# Design review: a minibinder against ThiS

An arginine, the second of an adjacent pair in a loop, was the most distinctive residue of this site on the thiamine biosynthesis protein ThiS from a Rhodospirillaceae bacterium. Beside it lay strands bearing small hydrophobic side chains, a few acidic residues and the C-terminal tail. All structures and binding effects described here came from prediction, and none from laboratory measurement.

Target sequence: MSSEKTILLRINGKAGEYVACDLLALVAEYGLDPTRRGLACALNDEVVPHEAWRQTPVKHGDKVEIVRPLAGG

Starting binder, 90 residues: MKNLFEMSEKEAEELYKKLEGASPEEIAEILEGLVDADEKFAKENPAEAANGLSSERFEAVRVAVRDAEEPEDLLGLAESYIEAIMEAKQ

Co-folded model of the target and the binder:
Amino acid sequence: MSSEKTILLRINGKAGEYVACDLLALVAEYGLDPTRRGLACALNDEVVPHEAWRQTPVKHGDKVEIVRPLAGG
Amino acid sequence: MKNLFEMSEKEAEELYKKLEGASPEEIAEILEGLVDADEKFAKENPAEAANGLSSERFEAVRVAVRDAEEPEDLLGLAESYIEAIMEAKQ
């Protein structure tokens, strides 16, 4: 059985393994609709504008902040 | 405005309840004011504020607030922000 490649990321201070290779895919893998308004991301201490997420790679060891509205707690 | 790092959990809960009754414009204004106060506190007190919280979160929250189009999203952003700060200070 071939292993699916994952990378280790820290999202909002919590380590996890992800398949995504860019911020757009990562937001989707994180469980959010990446086309929704009111979201923001920072990668390694830089805020990344929404229109750049697809072109912004993520790598093993990256730190990501994902800001999202909470819905109903 | 009092910053969230110096608020108790009870004070933060009372603030959130106040925001539940506020207009979207009031929520955005209060939230941005909190972000400004919290960022100032974090810069002045890095050892007390920075554990587990990226300094970019403050600007990311501003971006998200500006991008939000729905009133419930503004309240949801306030909730997520307050929870993030309260977790980071523990």
């Amino acid at each position: 059985m071939s292993s699916e490649k994952t990378i280790l990321l820290r999202i909002n201070g919590k380590a996890g393994e992800y398949v995504a290779c860019d911020l757009l895919a990562l937001v989707a893998e994180y469980g959010l609709d990446p086309t929704r308004r009111g979201l923001a991301c920072a990668l390694n201490d830089e805020v990344v504008p929404h229109e750049a997420w697809r072109q912004t790679p993520v790598k093993h060891g990256d730190k990501v902040e994902i800001v999202r509205p909470l819905a109903g707690g | 405005m009092k910053n969230l790092f110096e608020m108790s959990e009870k004070e933060a809960e009372e603030l959130y309840k106040k925001l539940e009754g506020a207009s979207p414009e009031e929520i955005a204004e209060i939230l941005e004011g909190l972000v400004d106060a919290d960022e100032k506190f974090a810069k002045e007190n890095p050892a007390e504020a920075a554990n587990g919280l990226s300094s970019e979160r403050f600007e990311a929250v501003r971006v998200a607030v500006r991008d939000a189009e729905e009133p419930e999203d503004l309240l949801g952003l306030a909730e997520s922000y307050i929870e993030a700060i309260m977790e980071a200070k523990q």

The binder met the site mainly through helices 3 and 4. Each candidate added substitutions to the baseline, the best design up to that point. Residues belong to the binder unless assigned to the target.

## 1. E56A+E79K+E83Q

For E56A+E79K+E83Q, predicted binding showed a gain over the starting design. E56, in helix 3, had packed on target A42 and D45, placing two negative charges close together. Alanine kept the D45 contact without that repulsion, and S54 gained a hydrogen bond to the same aspartate. In helix 4, K79 still rested on target L70, while Q83 only grazed it. A64 lost contact with target V67.

Charge relief was a plausible cause of the gain, though no substitution was tested alone. All three were carried forward.

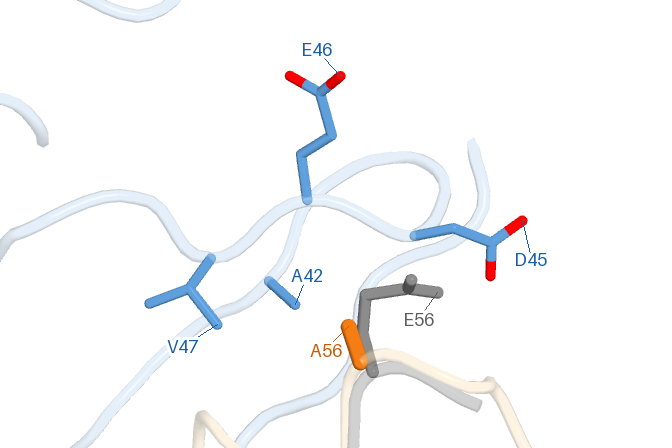
E56A beside target A42, D45 and V47, with the old side chain gray, the new one orange and target residues blue. These views use one predicted model apiece and draw its polar contacts as dashes; the text goes by what most predictions agree on, which may be fewer bonds.

## 2. R57K+A60R

With R57K+A60R, modelled association was strongly disfavored relative to the baseline. No reliable binding arrangement emerged. R57, in helix 3, had hydrogen-bonded to target N12, formed a salt bridge with target E65 and packed on target V67. Lysine kept the charge but lacked arginine's broad hydrogen-bonding group. A60 had lightly touched target A40, V47 and V67, a hydrophobic patch probably ill suited to a long, charged side chain.

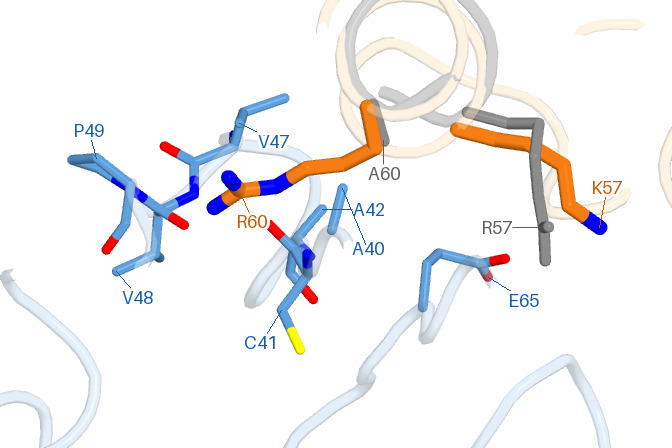
R57K+A60R laid onto the earlier design's pose, with target A40, A42, V47 and E65.

## 3. A60Q+D67Q+E69R

The prediction was that A60Q+D67Q+E69R greatly weakened binding. Q60 reached the target strands, hydrogen-bonding to the backbone of their A40 and E65, but R57 lost its bond to target N12. D67, in helix 3, and E69, in the following loop, both gave up salt bridges to target R37. Q67 also lost the hydrogen bond to the target G38 backbone, and R69 set a positive charge beside the target arginine. These costs probably outweighed the new contacts.

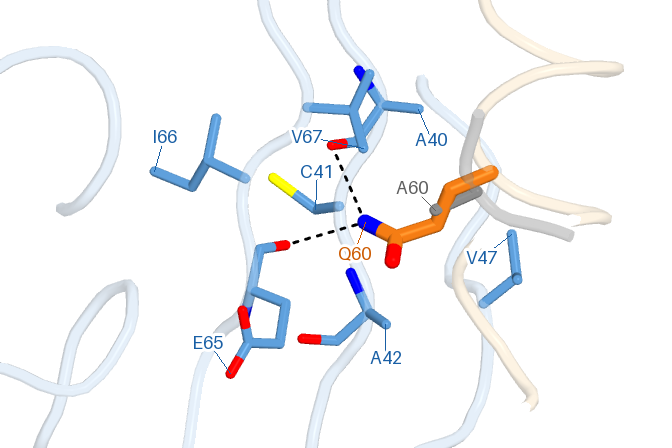
A60Q with target A40, C41, A42, E65 and V67.

## 4. A60I+D73L+S80M

The A60I+D73L+S80M candidate was predicted to bind far less tightly than the baseline. I60 packed more fully against the target strands. In helix 4, L73 gave up the salt bridge to target R36, and M80 traded a hydrogen bond to the target R68 backbone for contact with target V67. The links from R57 to target N12 and V67 disappeared, as did D67's salt bridge. Added hydrophobic contact apparently could not replace the polar pairings.

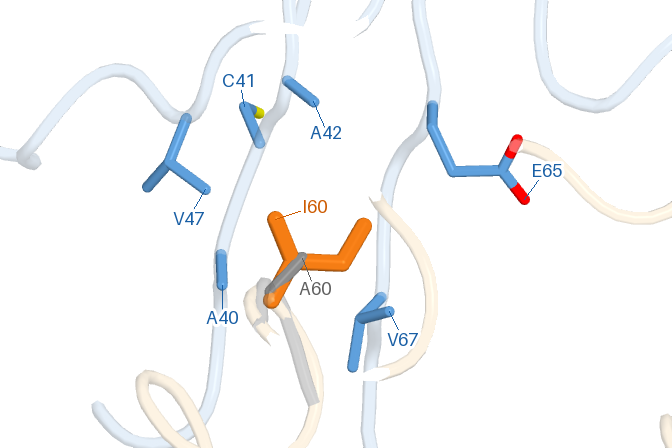
A60I with target A42, V47, E65 and V67.

## 5. R57I+E59A+G76A

R57I+E59A+G76A was flagged for a large predicted affinity loss. The model could not place the binder with confidence. Isoleucine could supply neither of R57's polar interactions, and alanine shortened the helix 3 side chain that had rested on target V47. G76, in helix 4, had shared a backbone hydrogen bond with target L70. Each substitution touched an existing contact, so the cause remained unresolved.

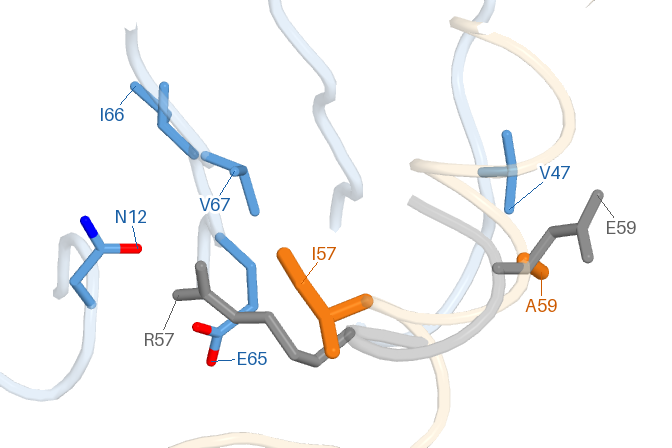
R57I+E59A with target N12, V47, E65 and V67.

## 6. G76L+L77G+Q83D

In silico, the affinity of G76L+L77G+Q83D fell far below the baseline. Again there was no dependable pose. Glycine removed the L77 side chain that had packed on target R68 and P69, and may have destabilized helix 4. Leucine added bulk where G76 met the target backbone. Q83 had scarcely reached target L70, making it a less likely cause.

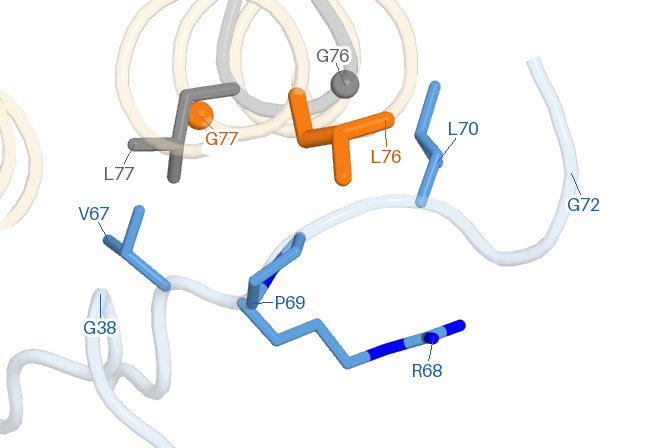
L77G+G76L with target R68, P69 and L70.

## 7. Y16F+L74F

For Y16F+L74F, predicted binding showed a gain over the baseline. Neither Y16, in helix 1, nor L74, in helix 4, had held a steady target contact. F16 just brushed the target's terminal G73, F74 still made no lasting contact, and A64 regained its packing on target V67. These small differences did not clearly explain the result, although the phenylalanines may have adjusted the binder's internal packing. Both joined the baseline.

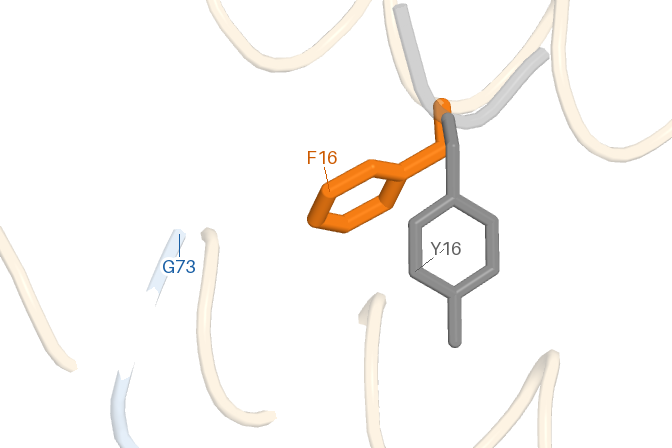
Y16F with target G73.

## 8. D67S+G76D+L77I

With D67S+G76D+L77I, modelled association was heavily disfavored. S67 kept the hydrogen bond to the target G38 backbone but lost its interactions with target R37. D76 preserved the backbone bond to target L70 and packed on the tail, while I77 contacted target G38 and P69 in place of R68 and P69. K79 and S80 came off target L70, and R57 off target V67, suggesting a wider disturbance of the fit.

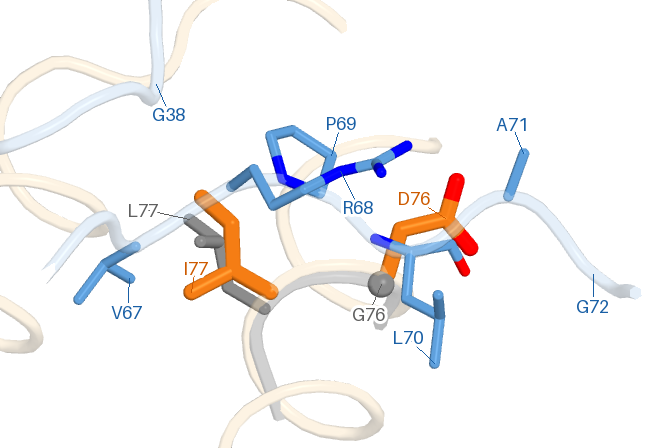
L77I+G76D with target G38, R68, P69 and L70.

## 9. S55R+A56K+A60V

S55R+A56K+A60V, all in helix 3, was expected to weaken binding greatly. R55 lost serine's faint contact with target D45. K56 packed on target D45 and V47 but formed no salt bridge, despite its complementary charge. V60 pressed on target A40, C41, A42 and V67, while R57 lost contact with that valine. The larger side chains may have hindered close seating of the helix.

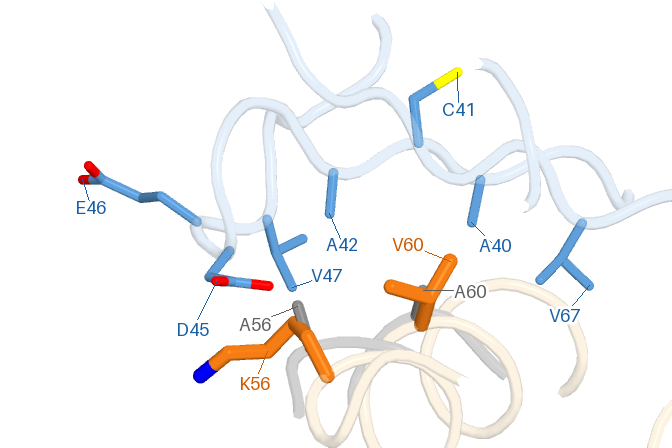
A60V+A56K with target A40, A42, D45, V47 and V67.

## 10. E69M+D73A

The E69M+D73A candidate was computed to bind much less tightly than the baseline. M69 still lay against target R37 but could not form a salt bridge. A73 lost the bridge to target R36 and only grazed target P69. S54 gained a backbone hydrogen bond to target E65. With little else changed, this was the clearest suggestion that the arginine pair favored acidic partners.

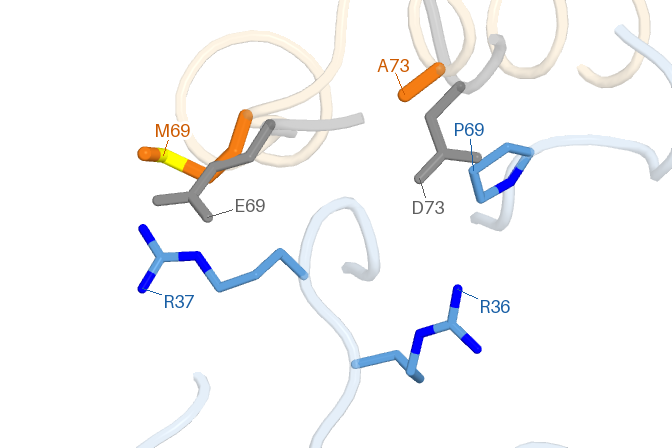
D73A+E69M with target R36, R37 and P69.

## 11. A60V+L75S

A60V+L75S was flagged for a predicted affinity loss. V60 made the same strand contacts as in candidate 9, though the decline was smaller here. S75, in helix 4, lost leucine's packing on target G73. Either crowding at the strands or weaker support for the tail could have been responsible.

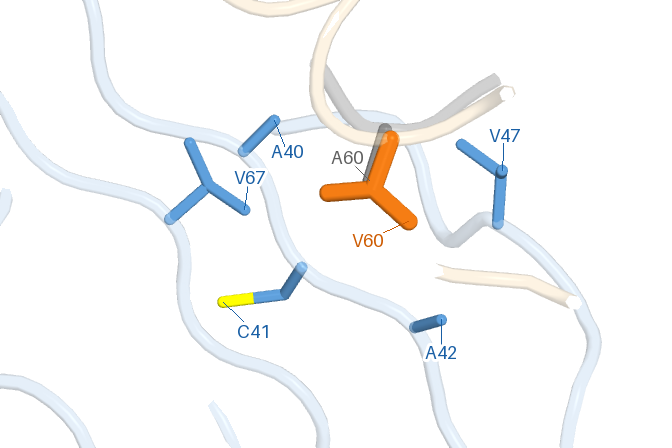
A60V with target A40, C41, A42 and V67.

## 12. D73W+G76Y

In silico, the affinity of D73W+G76Y declined sharply. W73 packed on target R36, G38 and P69 and hydrogen-bonded to the G38 backbone, but the salt bridge was gone. Y76 kept the backbone bond to target L70 and touched target P69. S54 gained a backbone bond to target E65, while L77 lost target R68. Aromatic bulk seemed a poor exchange for the charge pair and the original fit.

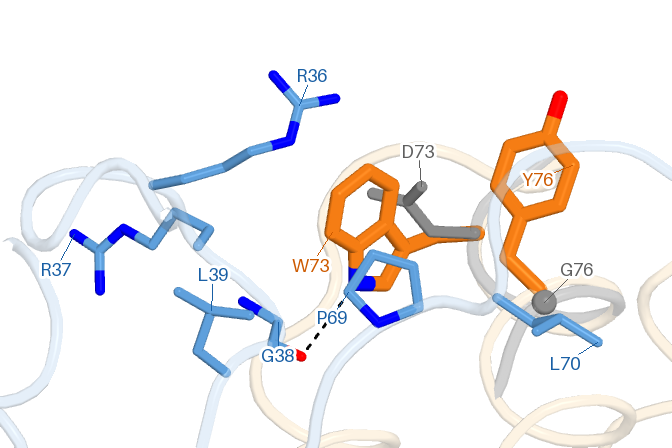
D73W+G76Y with target R36, G38, P69 and L70.

## 13. V63E+D67S+L77Q

For V63E+D67S+L77Q, predicted binding showed a large loss. E63, in helix 3, kept valine's contact with target A40 but brought a charge to a nonpolar partner. S67 again lost target R37. Q77 gained a hydrogen bond to the target G38 backbone and stayed on target P69, but left target R68. Reduced hydrophobic packing and the missing salt bridge probably both contributed.

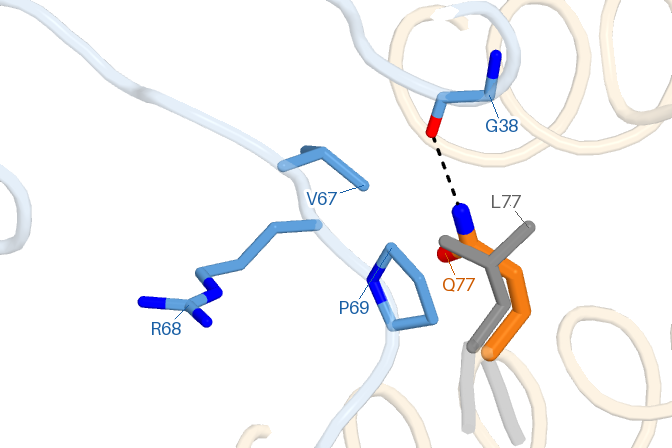
L77Q with target G38, R68 and P69.

## 14. S55A+A68D+E69D

With S55A+A68D+E69D, modelled association was strongly disfavored. A55 remained marginal to target D45. In the binder loop, D68 packed on target G38, which alanine had only brushed, and D69 retained the salt bridge to target R37. A64 lost target V67. The contacts explained little of so large a drop, but keeping the charge pairs was evidently insufficient.

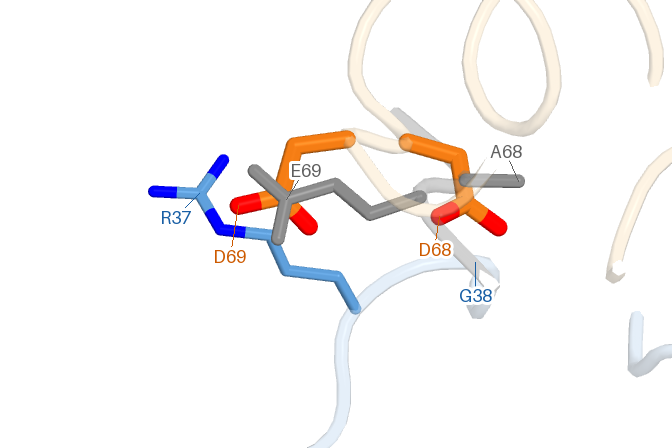
E69D+A68D with target R37 and G38.

## 15. D67H+G76M

The prediction was that D67H+G76M weakened binding. H67 preserved the hydrogen bonds to target R37 and G38 and added one to target H50, but lost the salt bridge. M76 kept the backbone bond to target L70 while packing on the tail. The retained hydrogen bonds may explain why the loss was milder than in the D67S candidates, though the accompanying substitutions differed.

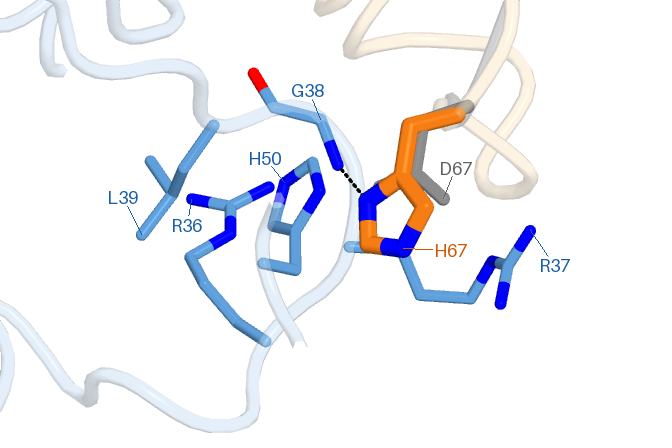
D67H with target R37, G38 and H50.

## 16. S54H+A68S

The S54H+A68S candidate was predicted to bind far less tightly than the baseline. In the loop before helix 3, H54 exchanged serine's hydrogen bond to target D45 for one to target E65, and packed on target K63. S68, like alanine, hardly touched target G38. E69 lost its salt bridge to target R37 and A64 left target V67, suggesting that the loop substitutions had shifted the interface.

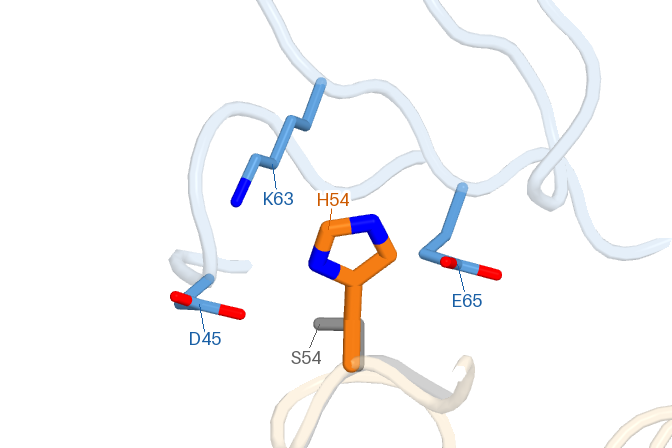
S54H with target D45, K63 and E65.

## 17. D67V+L75R+K79R

D67V+L75R+K79R was flagged for a predicted drop in affinity. V67 merely packed on target G38, without aspartate's salt bridge or hydrogen bonds. R75 lost contact with target G73. R79 stayed on target L70 but lacked the hydrogen bond that K79 made to the target A71 backbone in the baseline. Losses at both the arginine loop and the tail plausibly added up.

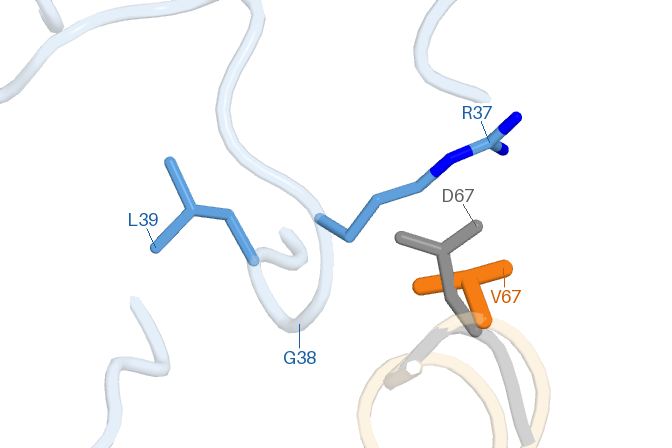
D67V with target R37 and G38.

## 18. V61W+D73E+L75F

In silico, the affinity of V61W+D73E+L75F declined relative to the baseline. W61, in helix 3, packed on target V67 as valine had. E73 kept its charge but lay against target R37, losing the R36 salt bridge and P69 contact, so side-chain length probably mattered too. F75 lost target G73. R57 gained packing on target E65, which S54 left, but lost target N12 and V67, perhaps displaced by the tryptophan.

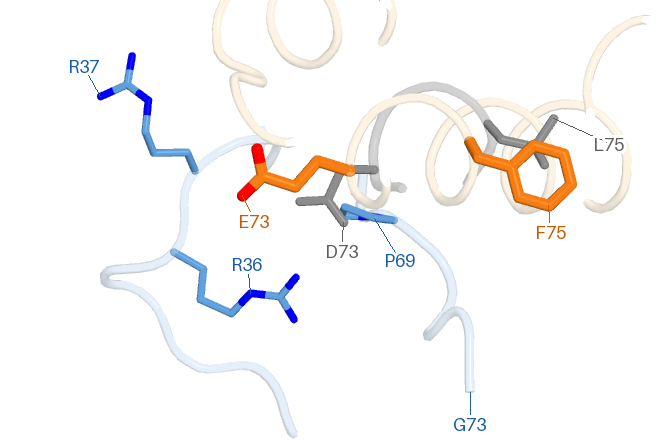
D73E+L75F with target R36, R37, P69 and G73.

## 19. E20S+A64L+D67L

For E20S+A64L+D67L, predicted binding showed a large loss. No trustworthy complex was obtained. E20, in helix 1, had made no steady target contact. A64, in helix 3, already touched target V67, so leucine may not have fitted, and leucine at 67 could not reproduce aspartate's salt bridge to target R37.

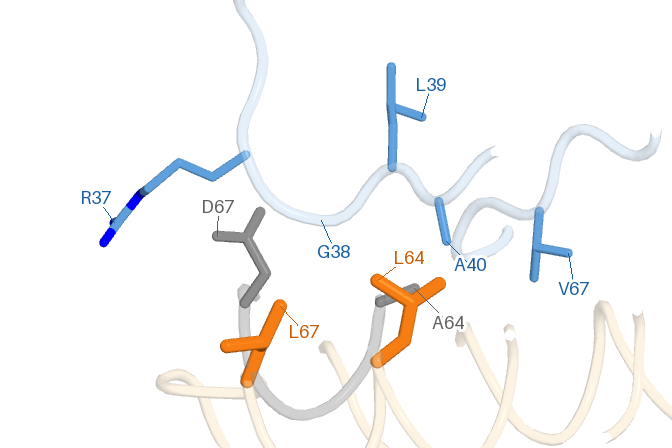
A64L+D67L with target R37, G38, A40 and V67.

## The best design

Candidate 7 was the best overall, carrying Y16F+E56A+L74F+E79K+E83Q. Its predicted binding was far better than that of the starting design, and its interface was modelled with confidence.

Final binder: MKNLFEMSEKEAEELFKKLEGASPEEIAEILEGLVDADEKFAKENPAEAANGLSSARFEAVRVAVRDAEEPEDFLGLAKSYIQAIMEAKQ

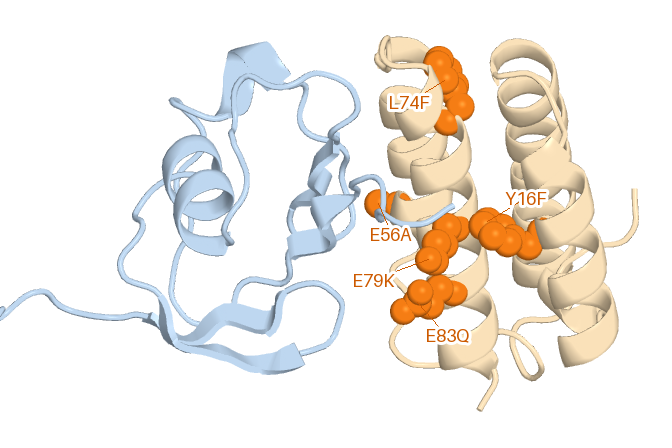
The final complex, with the target pale blue, the binder pale orange and side chains that differ from the start as orange spheres.

## What this target wants

Because every candidate combined substitutions, these preferences remained inferences. The predictions favored acidic partners for the target's arginine pair: D67 and E69 for R37, and D73 for R36. At the other end, they favored R57 engaging target N12 and E65, S54 bonding to target D45, and a small neutral residue at 56.

Against the target strands, the favored surface was compact and nonpolar, made of A60, V61, V63 and A64, with E59 resting on target V47. Along the target's tail, it comprised L75 and L77 for packing and G76, K79 and S80 for hydrogen bonds to the backbone. Phenylalanines at 16 and 74 were favored as a pair, for uncertain reasons.

The predictions argued against an acid facing target D45, against trading salt bridges for hydrophobic bulk, and against enlarging A60 or G76. Every candidate with a larger residue at either position fared worse, even when it made additional contacts.